The site on cofilin 2, an actin-binding protein, poses a problem of mixed chemistry. One exposed helix presents leucine, methionine and isoleucine side chains among lysines, a serine and an aspartate, and a neighboring strand adds a glutamine. A binder has to cover nonpolar surface here without stranding the polar groups around it.

Target sequence: ASGVTVNDEVIKVFNDMKVRKSSTPEEIKKRKKAVLFCLSDDKKQIIVEESKQILVGDIGDTVEDPYTAFVKLLPLNDCRYALYDATYETKESKKEDLVFIFWAPESAPLKSKMIYASSKDAIKKKFTGIKHEWQVNGLDDIKDRSTLGEKLGGNVVVSLEGKPL

Starting design, a 64-residue minibinder: PHGLNEPEVDAAIARLEAALQFIYILLGQYPLSDRTKERVKRRGAEFEAMLDEYEEARRRARAQ

The predicted pose of the binder on its target:
Amino acid sequence: ASGVTVNDEVIKVFNDMKVRKSSTPEEIKKRKKAVLFCLSDDKKQIIVEESKQILVGDIGDTVEDPYTAFVKLLPLNDCRYALYDATYETKESKKEDLVFIFWAPESAPLKSKMIYASSKDAIKKKFTGIKHEWQVNGLDDIKDRSTLGEKLGGNVVVSLEGKPL
Amino acid sequence: PHGLNEPEVDAAIARLEAALQFIYILLGQYPLSDRTKERVKRRGAEFEAMLDEYEEARRRARAQ
């Protein structure tokens, strides 16, 4: 077997983002809007990548557009997994869903692409109830937020993160 | 990698890289059964091990 495991903190971060137990204004500001996961240095685990996150409290302060800020976190020459908590609108309602992203850019090393592709099902199984999965192979694919809008709800999605599609 | 000259090692590396690229495409773009997916992953791991061996042989040849 490949032997790559999912670090428990990855699962904890997912559950905290999904369940949203925090209710004070301070706790709400510390909720993650976006987070990246990567291989550990010894290549045995998928771990939370330190300092690669956007918090809800950053939005409207240091971060004007959380989607643009999230795209800027993605390395051009290596793979990552990510969770992005997308806020979007249809004509009927405002919605919020977690998106599991496999970032696999063309310039990533082949061995990195293989490890991440082989581990994807194992990490996805830990993300119980995730409804949206997106494999992205380059910046051109992810910069256009309308593509994510289509994956979230097709033609019925009219805005993402407050920006019209 | 035993007994191969550098052009033969380079050719083996290229073939292994092509095989791994093909496996990567299969895992990402095709709806494989769980059993087929595990077989493909196992074959990929075998190719990765062989690639590591040939890359080491190339490093040794180039260090001389």
């Amino acid at each position: 077997a490949s032997g790559v495991t999912v670090n428990d903190e990855v699962i904890k971060v997912f559950n905290d983002m999904k369940v949203r137990k925090s209710s004070t204004p301070e706790e709400i500001k510390k909720r993650k809007k976006a987070v990246l996961f990567c291989l550990s240095d010894d290549k045995k685990q998928i771990i939370v990548e330190e300092s690669k996150q956007i918090l809800v409290g950053d939005i409207g302060d240091t971060v004007e557009d959380p989607y643009t800020a999230f795209v800027k976190l993605l390395p051009l020459n290596d793979c990552r997994y990510a969770l992005y908590d997308a806020t979007y609108e249809t004509k009927e309602s405002k919605k919020e869903d977690l998106v599991f992203i496999f970032w696999a850019p063309e310039s990533a090393p082949l061995k990195s692409k293989m490890i991440y592709a082989s581990s994807k099902d194992a990490i996805k199984k830990k993300f119980t109830g995730i409804k949206h999965e997106w494999q992205v192979n380059g910046l051109d694919d992810i910069k256009d937020r309308s593509t994510l809008g289509e994956k979230l709800g097709g033609n019925v999605v009219v805005s993402l993160e407050g920006k019209p599609l | 990698p035993h007994g191969l000259n550098e052009p033969e090692v380079d050719a083996a590396i290229a073939r292994l890289e092509a095989a791994l690229q093909f496996i990567y495409i299969l895992l990402g773009q095709y709806p494989l059964s769980d059993r087929t997916k595990e077989r493909v992953k196992r074959r990929g791991a075998e190719f990765e091990a062989m690639l590591d061996e040939y890359e080491e042989a190339r490093r040794r040849a180039r260090a001389q």

Every structure and every effect on binding described here was computed by prediction, and none was measured.

The starting binder met the target with two helices. On helix 1, L20, Q21, I23 and Y24 lay along target L110, K113, M114 and A117. On helix 2, K37 and K41 reached target D121 and S118, while L51, D52 and E55 gathered around target K111. Each design was made from, and compared with, the best one so far, called the reference. Edits always refer to the binder.

Design 1 carried Y24W. The tyrosine, on helix 1, rested against target K113 and A117 and formed a hydrogen bond with target Q135. The edit was predicted to destabilize the complex severely. The binder could no longer be placed with confidence, so there were no new contacts to interpret, though the larger indole may simply not have fitted. Y24 stayed.

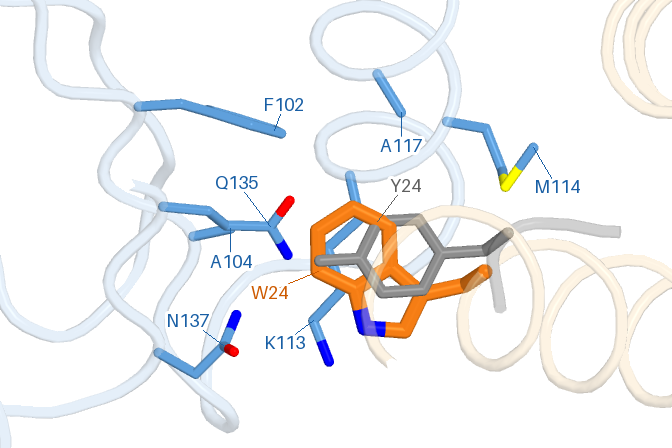
Y24W, with the old side chain in gray, the new one in orange and target residues, including K113, A117 and Q135, in blue. Only one of the repeated predictions is pictured each time, with dashes for its possible hydrogen bonds; the discussion ignores those that don't recur across predictions.

Design 2 made the edit L27F one turn further along, where the leucine only grazed target M114, A117 and S118. It came out far behind in the prediction, again without a reliable binding pose. A rigid aromatic ring may have needed more room than was available so near the target helix.

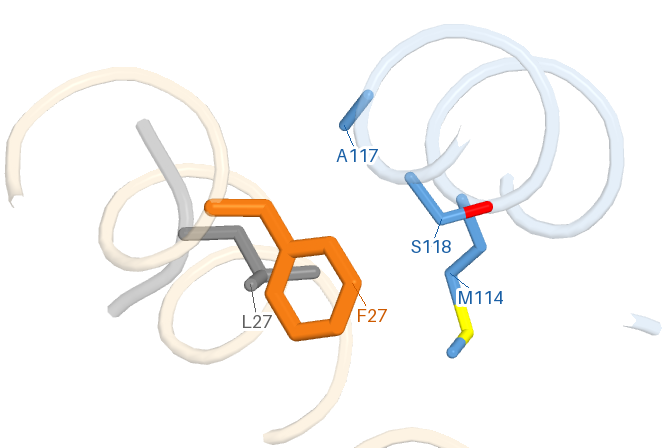
L27F beside target M114, A117 and S118.

Design 3 introduced G28T at a helix 1 glycine that had only marginal contact with target Q135. The modelled interface improved greatly. The threonine packed against Q135, suggesting that a small side chain filled a gap beside the target strand; replacing a flexible glycine may also have steadied the helix. This design became the reference.

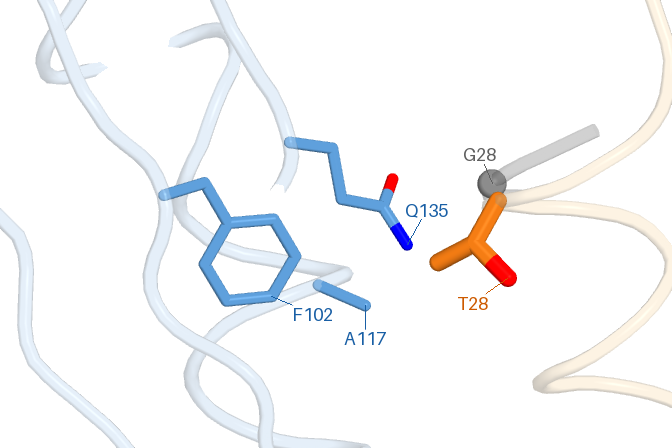
G28T with target F102, A117 and Q135.

In design 4, E17L replaced a helix 1 glutamate that, in the new reference, lay against target L110. The result was expected to be a much weaker binder. Despite being more hydrophobic, the leucine hardly reached L110. That small change in packing did not readily explain so large an effect, and the loss of charge may have mattered more.

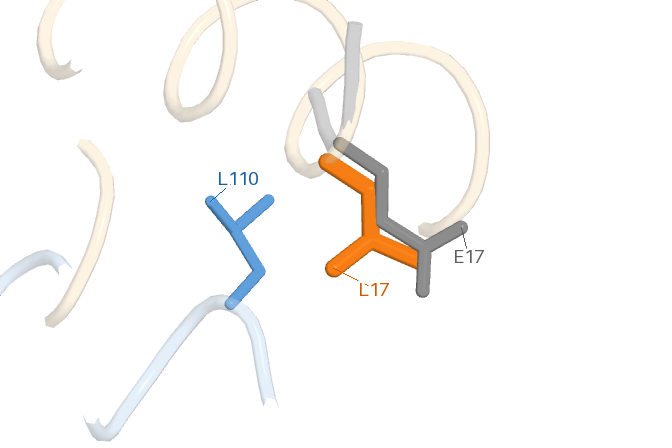
E17L near target L110.

Design 5 combined E17W+E48N. E17 leaned on target L110, while E48, on helix 2, just brushed target A1 and M114. The pair was computed to be highly unfavorable. The tryptophan still touched L110 and the asparagine met target K111, so the contacts offered no clear cause, and the cost could not be assigned to either edit.

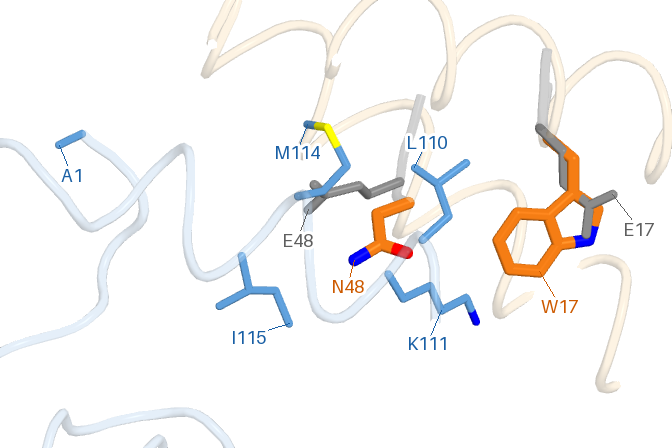
E17W+E48N with target A1, L110, K111, M114 and I115.

Design 6 changed two hydrophobic residues of helix 1 through L20F+I23V. L20 sat against target L110 and M114, and I23 against M114. The modelled interface deteriorated. Both new residues kept those partners, F20 added target K111, and binder Y24 and L27 gained packing. However, binder E17 left L110 and binder K41 lost a salt bridge to target D121. The pair may have shifted how the helices were seated, at a cost the extra packing did not repay.

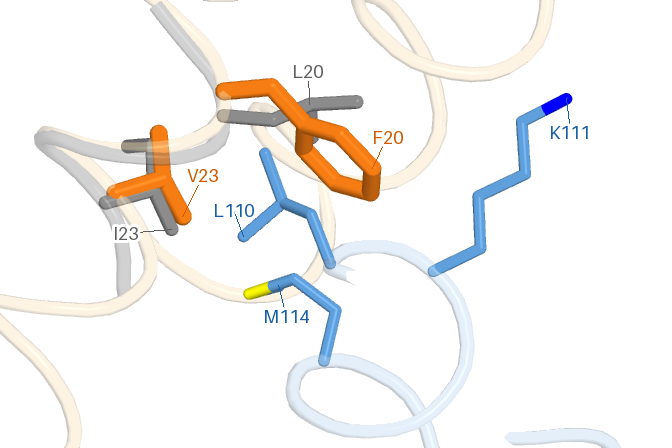
L20F+I23V facing target L110, K111 and M114.

Design 7 carried K41A on helix 2. The lysine lay against target S118, hydrogen-bonded to its backbone and formed the salt bridge with target D121. This design came out behind in the prediction. The alanine scarcely reached S118, and binder D34 now sat close to the like-charged D121. The lysine probably both anchored this end of the interface and offset nearby negative charge.

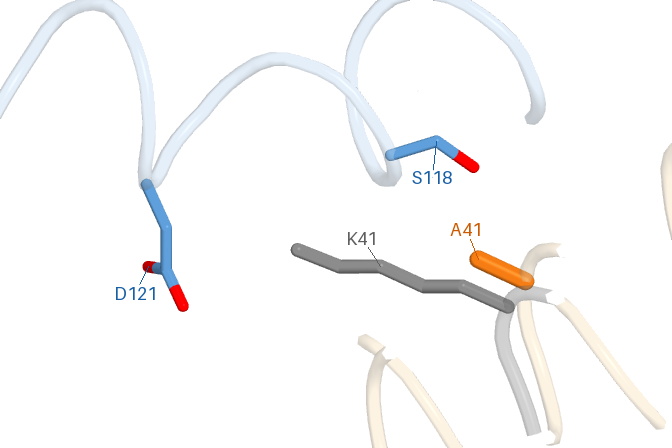
K41A with target S118 and D121.

Design 8 made the edit Y24R, replacing the ring that rested on target K113 and A117. It was predicted to destabilize the complex strongly. The binder took up a different pose, in which the arginine had no lasting contact with the target. A flexible cation was probably a poor substitute for an aromatic ring on a largely nonpolar patch beside a lysine.

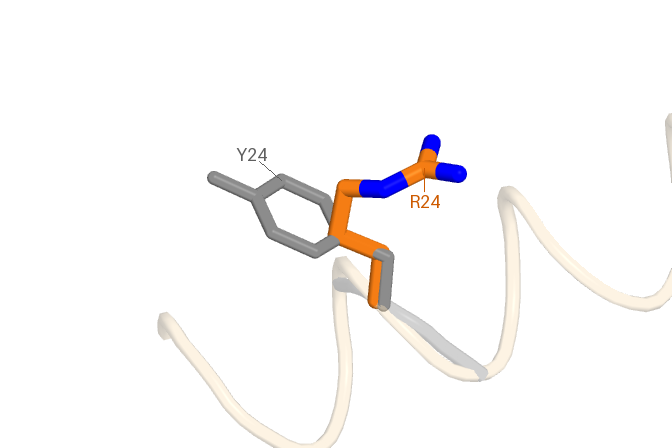
Y24R, with the old binder laid onto the new pose and no target residue close enough to be drawn.

Design 9 introduced G44L at a helix 2 glycine lying at the edge of contact with target M114. The edit was computed to be very unfavorable, even though the leucine packed against M114 and binder Y24 did so too. The contacts alone did not account for this. One possibility is that glycine let helix 2 approach closely and a bulky side chain interfered.

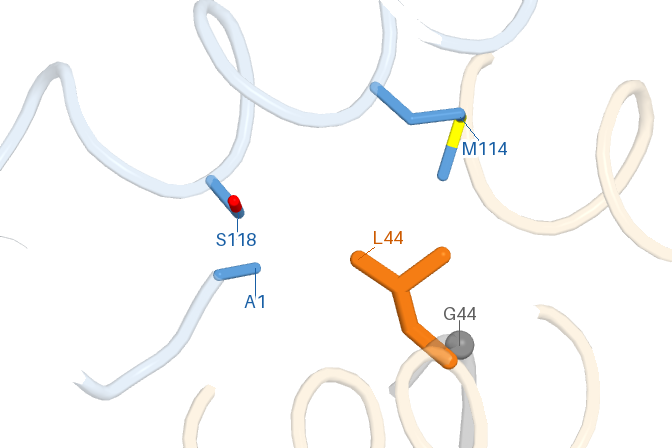
G44L with target A1, M114 and S118.

In design 10, T28Q lengthened the side chain that sat against target Q135. The modelled interface deteriorated sharply. The glutamine formed a hydrogen bond with Q135 in place of that packing, while binder Y24 gained target M114 and binder E17 lost target L110. A hydrogen bond from a flexible side chain, competing with water, was apparently worth less than the compact fit of threonine.

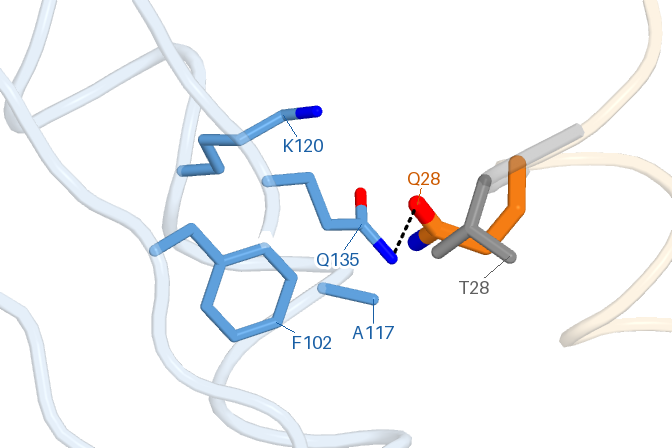
T28Q among target F102, A117, K120 and Q135.

Design 11 carried E48M, at the glutamate that made only glancing contact with target A1 and M114. The edit was predicted to stabilize the complex. The methionine settled onto target M114 and I115, plausibly because a flexible nonpolar chain could cover them without the cost of burying a carboxylate. The reference now held G28T+E48M.

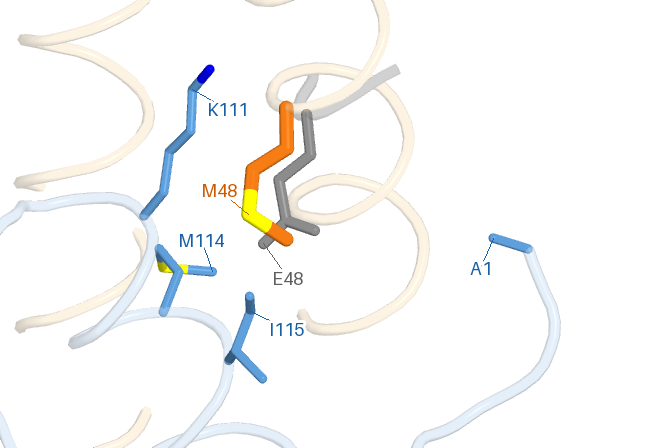
E48M with target A1, K111, M114 and I115.

Design 12 paired E17M+Y24E, where E17 had contacted target L110 and Y24 had contacted target K113 and A117. It was expected to be a far weaker binder. The methionine only skimmed L110, and the new glutamate lay against target K113 and M114 with no salt bridge. Losing the ring and placing an acid beside M114 could both have hurt, but so could the change at position 17.

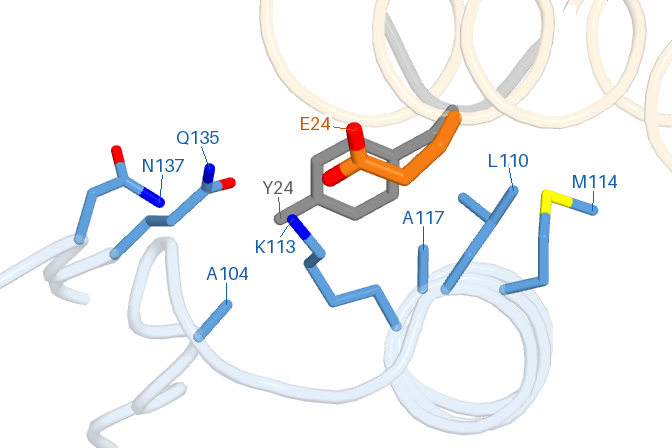
Y24E with target residues including L110, K113, M114 and A117.

Design 13 made the edit I23L, exchanging the isoleucine on target M114 for its isomer. The prediction was essentially unchanged. The leucine kept that contact, binder Y24 and L27 also closed onto M114, and binder E17 parted from target L110. Either aliphatic shape seemed acceptable, and the reference was left as it was.

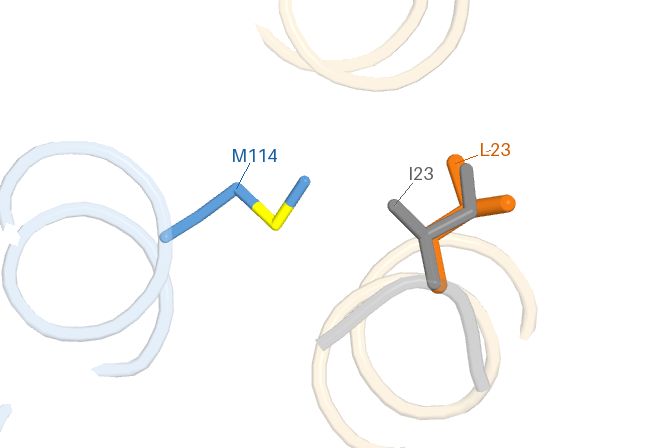
I23L beside target M114.

Design 14 combined I23L+F47I. I23 rested on target M114, whereas F47, on helix 2, had no consistent contact with the target. This design came out ahead in the prediction. L23 only grazed M114 and I47 stayed clear of the target, but binder Y24 gained M114 and binder L27 gained target S118, while E17 again lost its contact. Since I23L alone had been neutral, F47I probably contributed, by itself or together with it, perhaps by changing how the binder's helices packed together. Both edits entered the reference.

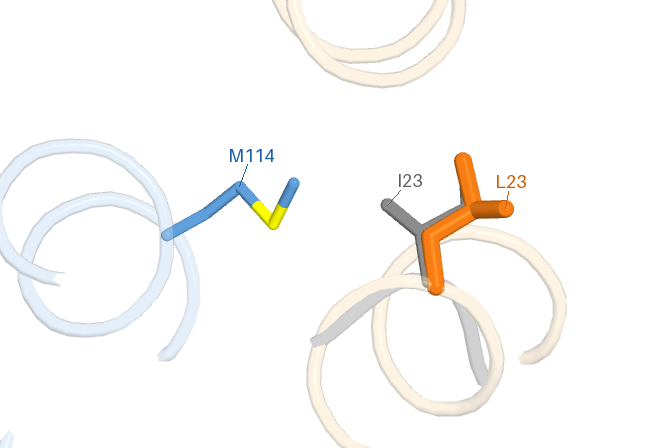
The I23L edit of design 14, with target M114.

Design 15 carried L27I+M48I. In the reference, L27 spanned target M114, A117 and S118, and M48 covered target K111, M114 and I115. The pair was computed to be about neutral. I48 kept the methionine's partners, I27 kept only M114, and binder L23 moved into contact with M114. Position 48 thus appeared to accept another nonpolar side chain, although opposing effects could have cancelled. Neither edit was kept.

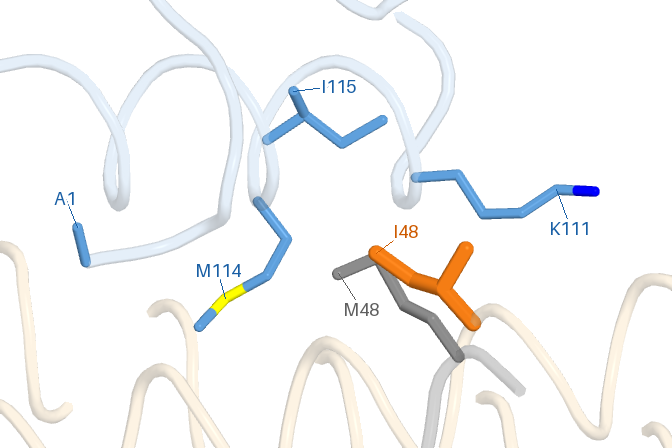
M48I with target A1, K111, M114 and I115.

In design 16, L27M replaced the same leucine over target M114, A117 and S118. The modelled interface was about as good as before. The methionine packed only on A117, while binder L23 picked up M114, which may have compensated. Unlike phenylalanine, a nonaromatic chain of roughly leucine's size seemed to fit. The reference retained L27.

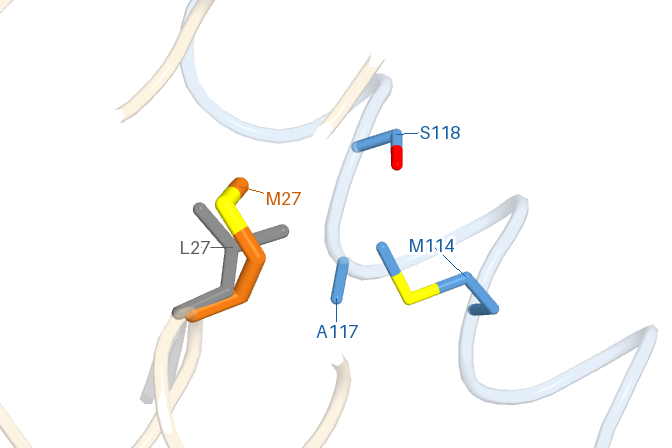
L27M over target M114, A117 and S118.

Design 17 introduced Q21M at a helix 1 glutamine lying against target L110. It finished roughly level with the reference in the prediction and was not carried forward. The methionine made the same contact, which suggested that the length of this side chain mattered more than its amide.

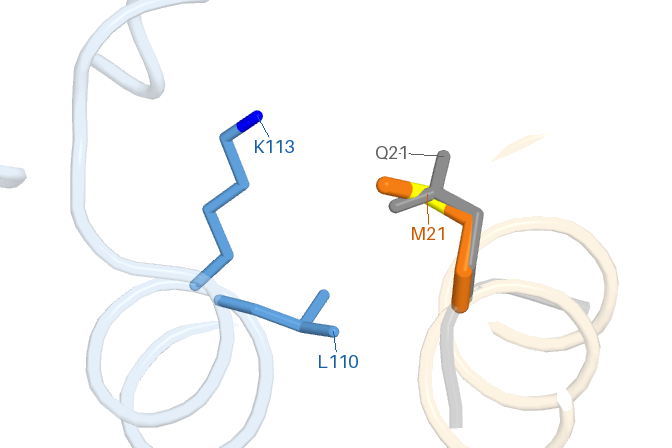
Q21M near target L110 and K113.

Design 18 made the edit Y24A, removing a ring that by now covered target K113, M114 and A117. It was expected to be a weaker binder. The alanine touched only M114, as did binder L23, and the lost coverage of K113 and A117 was the likely cost. The penalty was milder than for tryptophan or arginine, although against a different reference, hinting that a gap here was easier to bear than a mismatched side chain.

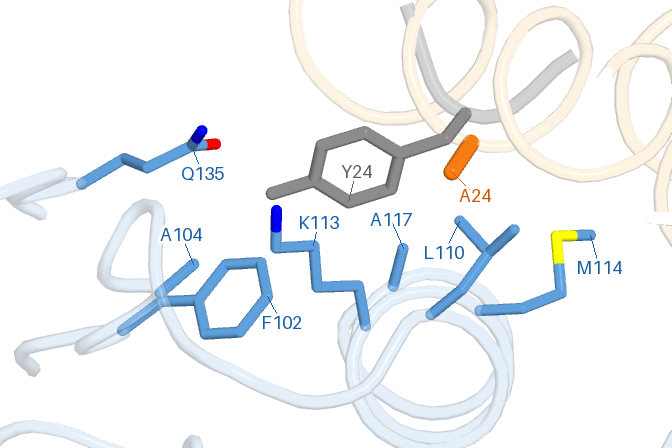
Y24A with target residues including K113, M114, A117 and Q135.

Design 19 combined K37F+E55N at opposite ends of the helix 2 contact surface. K37 formed a salt bridge with target D121, and E55 formed one with target K111. The pair was predicted to destabilize the complex. The phenylalanine lay against D121 with no charge to offer, the asparagine made no persistent contact, and binder L51 slipped off K111, although binder L23 gained target M114. The lost ion pairs were the probable cause, but their separate shares were unknown.

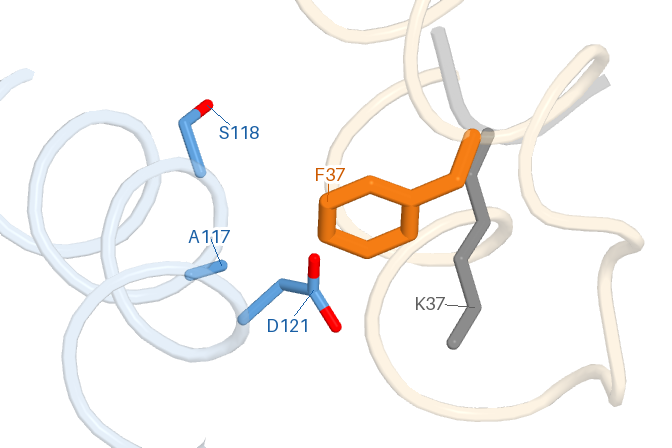
K37F with target A117, S118 and D121.

The best design overall was design 14, carrying I23L+G28T+F47I+E48M. It came out far ahead of the start in the prediction, and its interface was modelled with confidence.

Final sequence: PHGLNEPEVDAAIARLEAALQFLYILLTQYPLSDRTKERVKRRGAEIMAMLDEYEEARRRARAQ

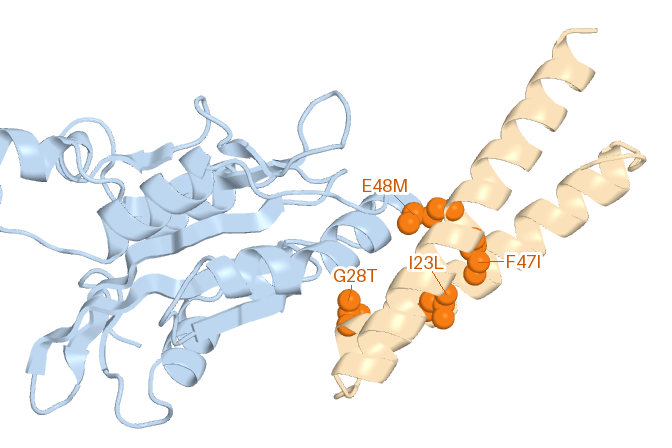
The whole final complex, with the target in pale blue, the binder in pale orange and the side chains that differ from the start as orange spheres.

Taken together, the predictions favored a closely fitted nonpolar center over target L110, M114, I115 and A117, with complementary charges at either end. In the binder, that meant leucine at 20, tyrosine at 24, a leucine-sized nonaromatic chain at 27, a compact threonine at 28 against target Q135, and methionine or possibly isoleucine at 48. Lysines at 37 and 41 suited the region of target S118 and D121, while L51, D52 and E55 surrounded target K111. Binder positions 21 and 23 tolerated side chains of similar size, and isoleucine at 47, alongside L23, appeared to help from outside the interface.

The predictions argued against replacing Y24 or E17, adding bulk at G44, placing an aromatic ring at 27 or a long polar chain at 28, and giving up the flanking salt bridges. Added contact with target M114 was not enough by itself: the favored designs covered it while preserving the fit and charge pairing around it.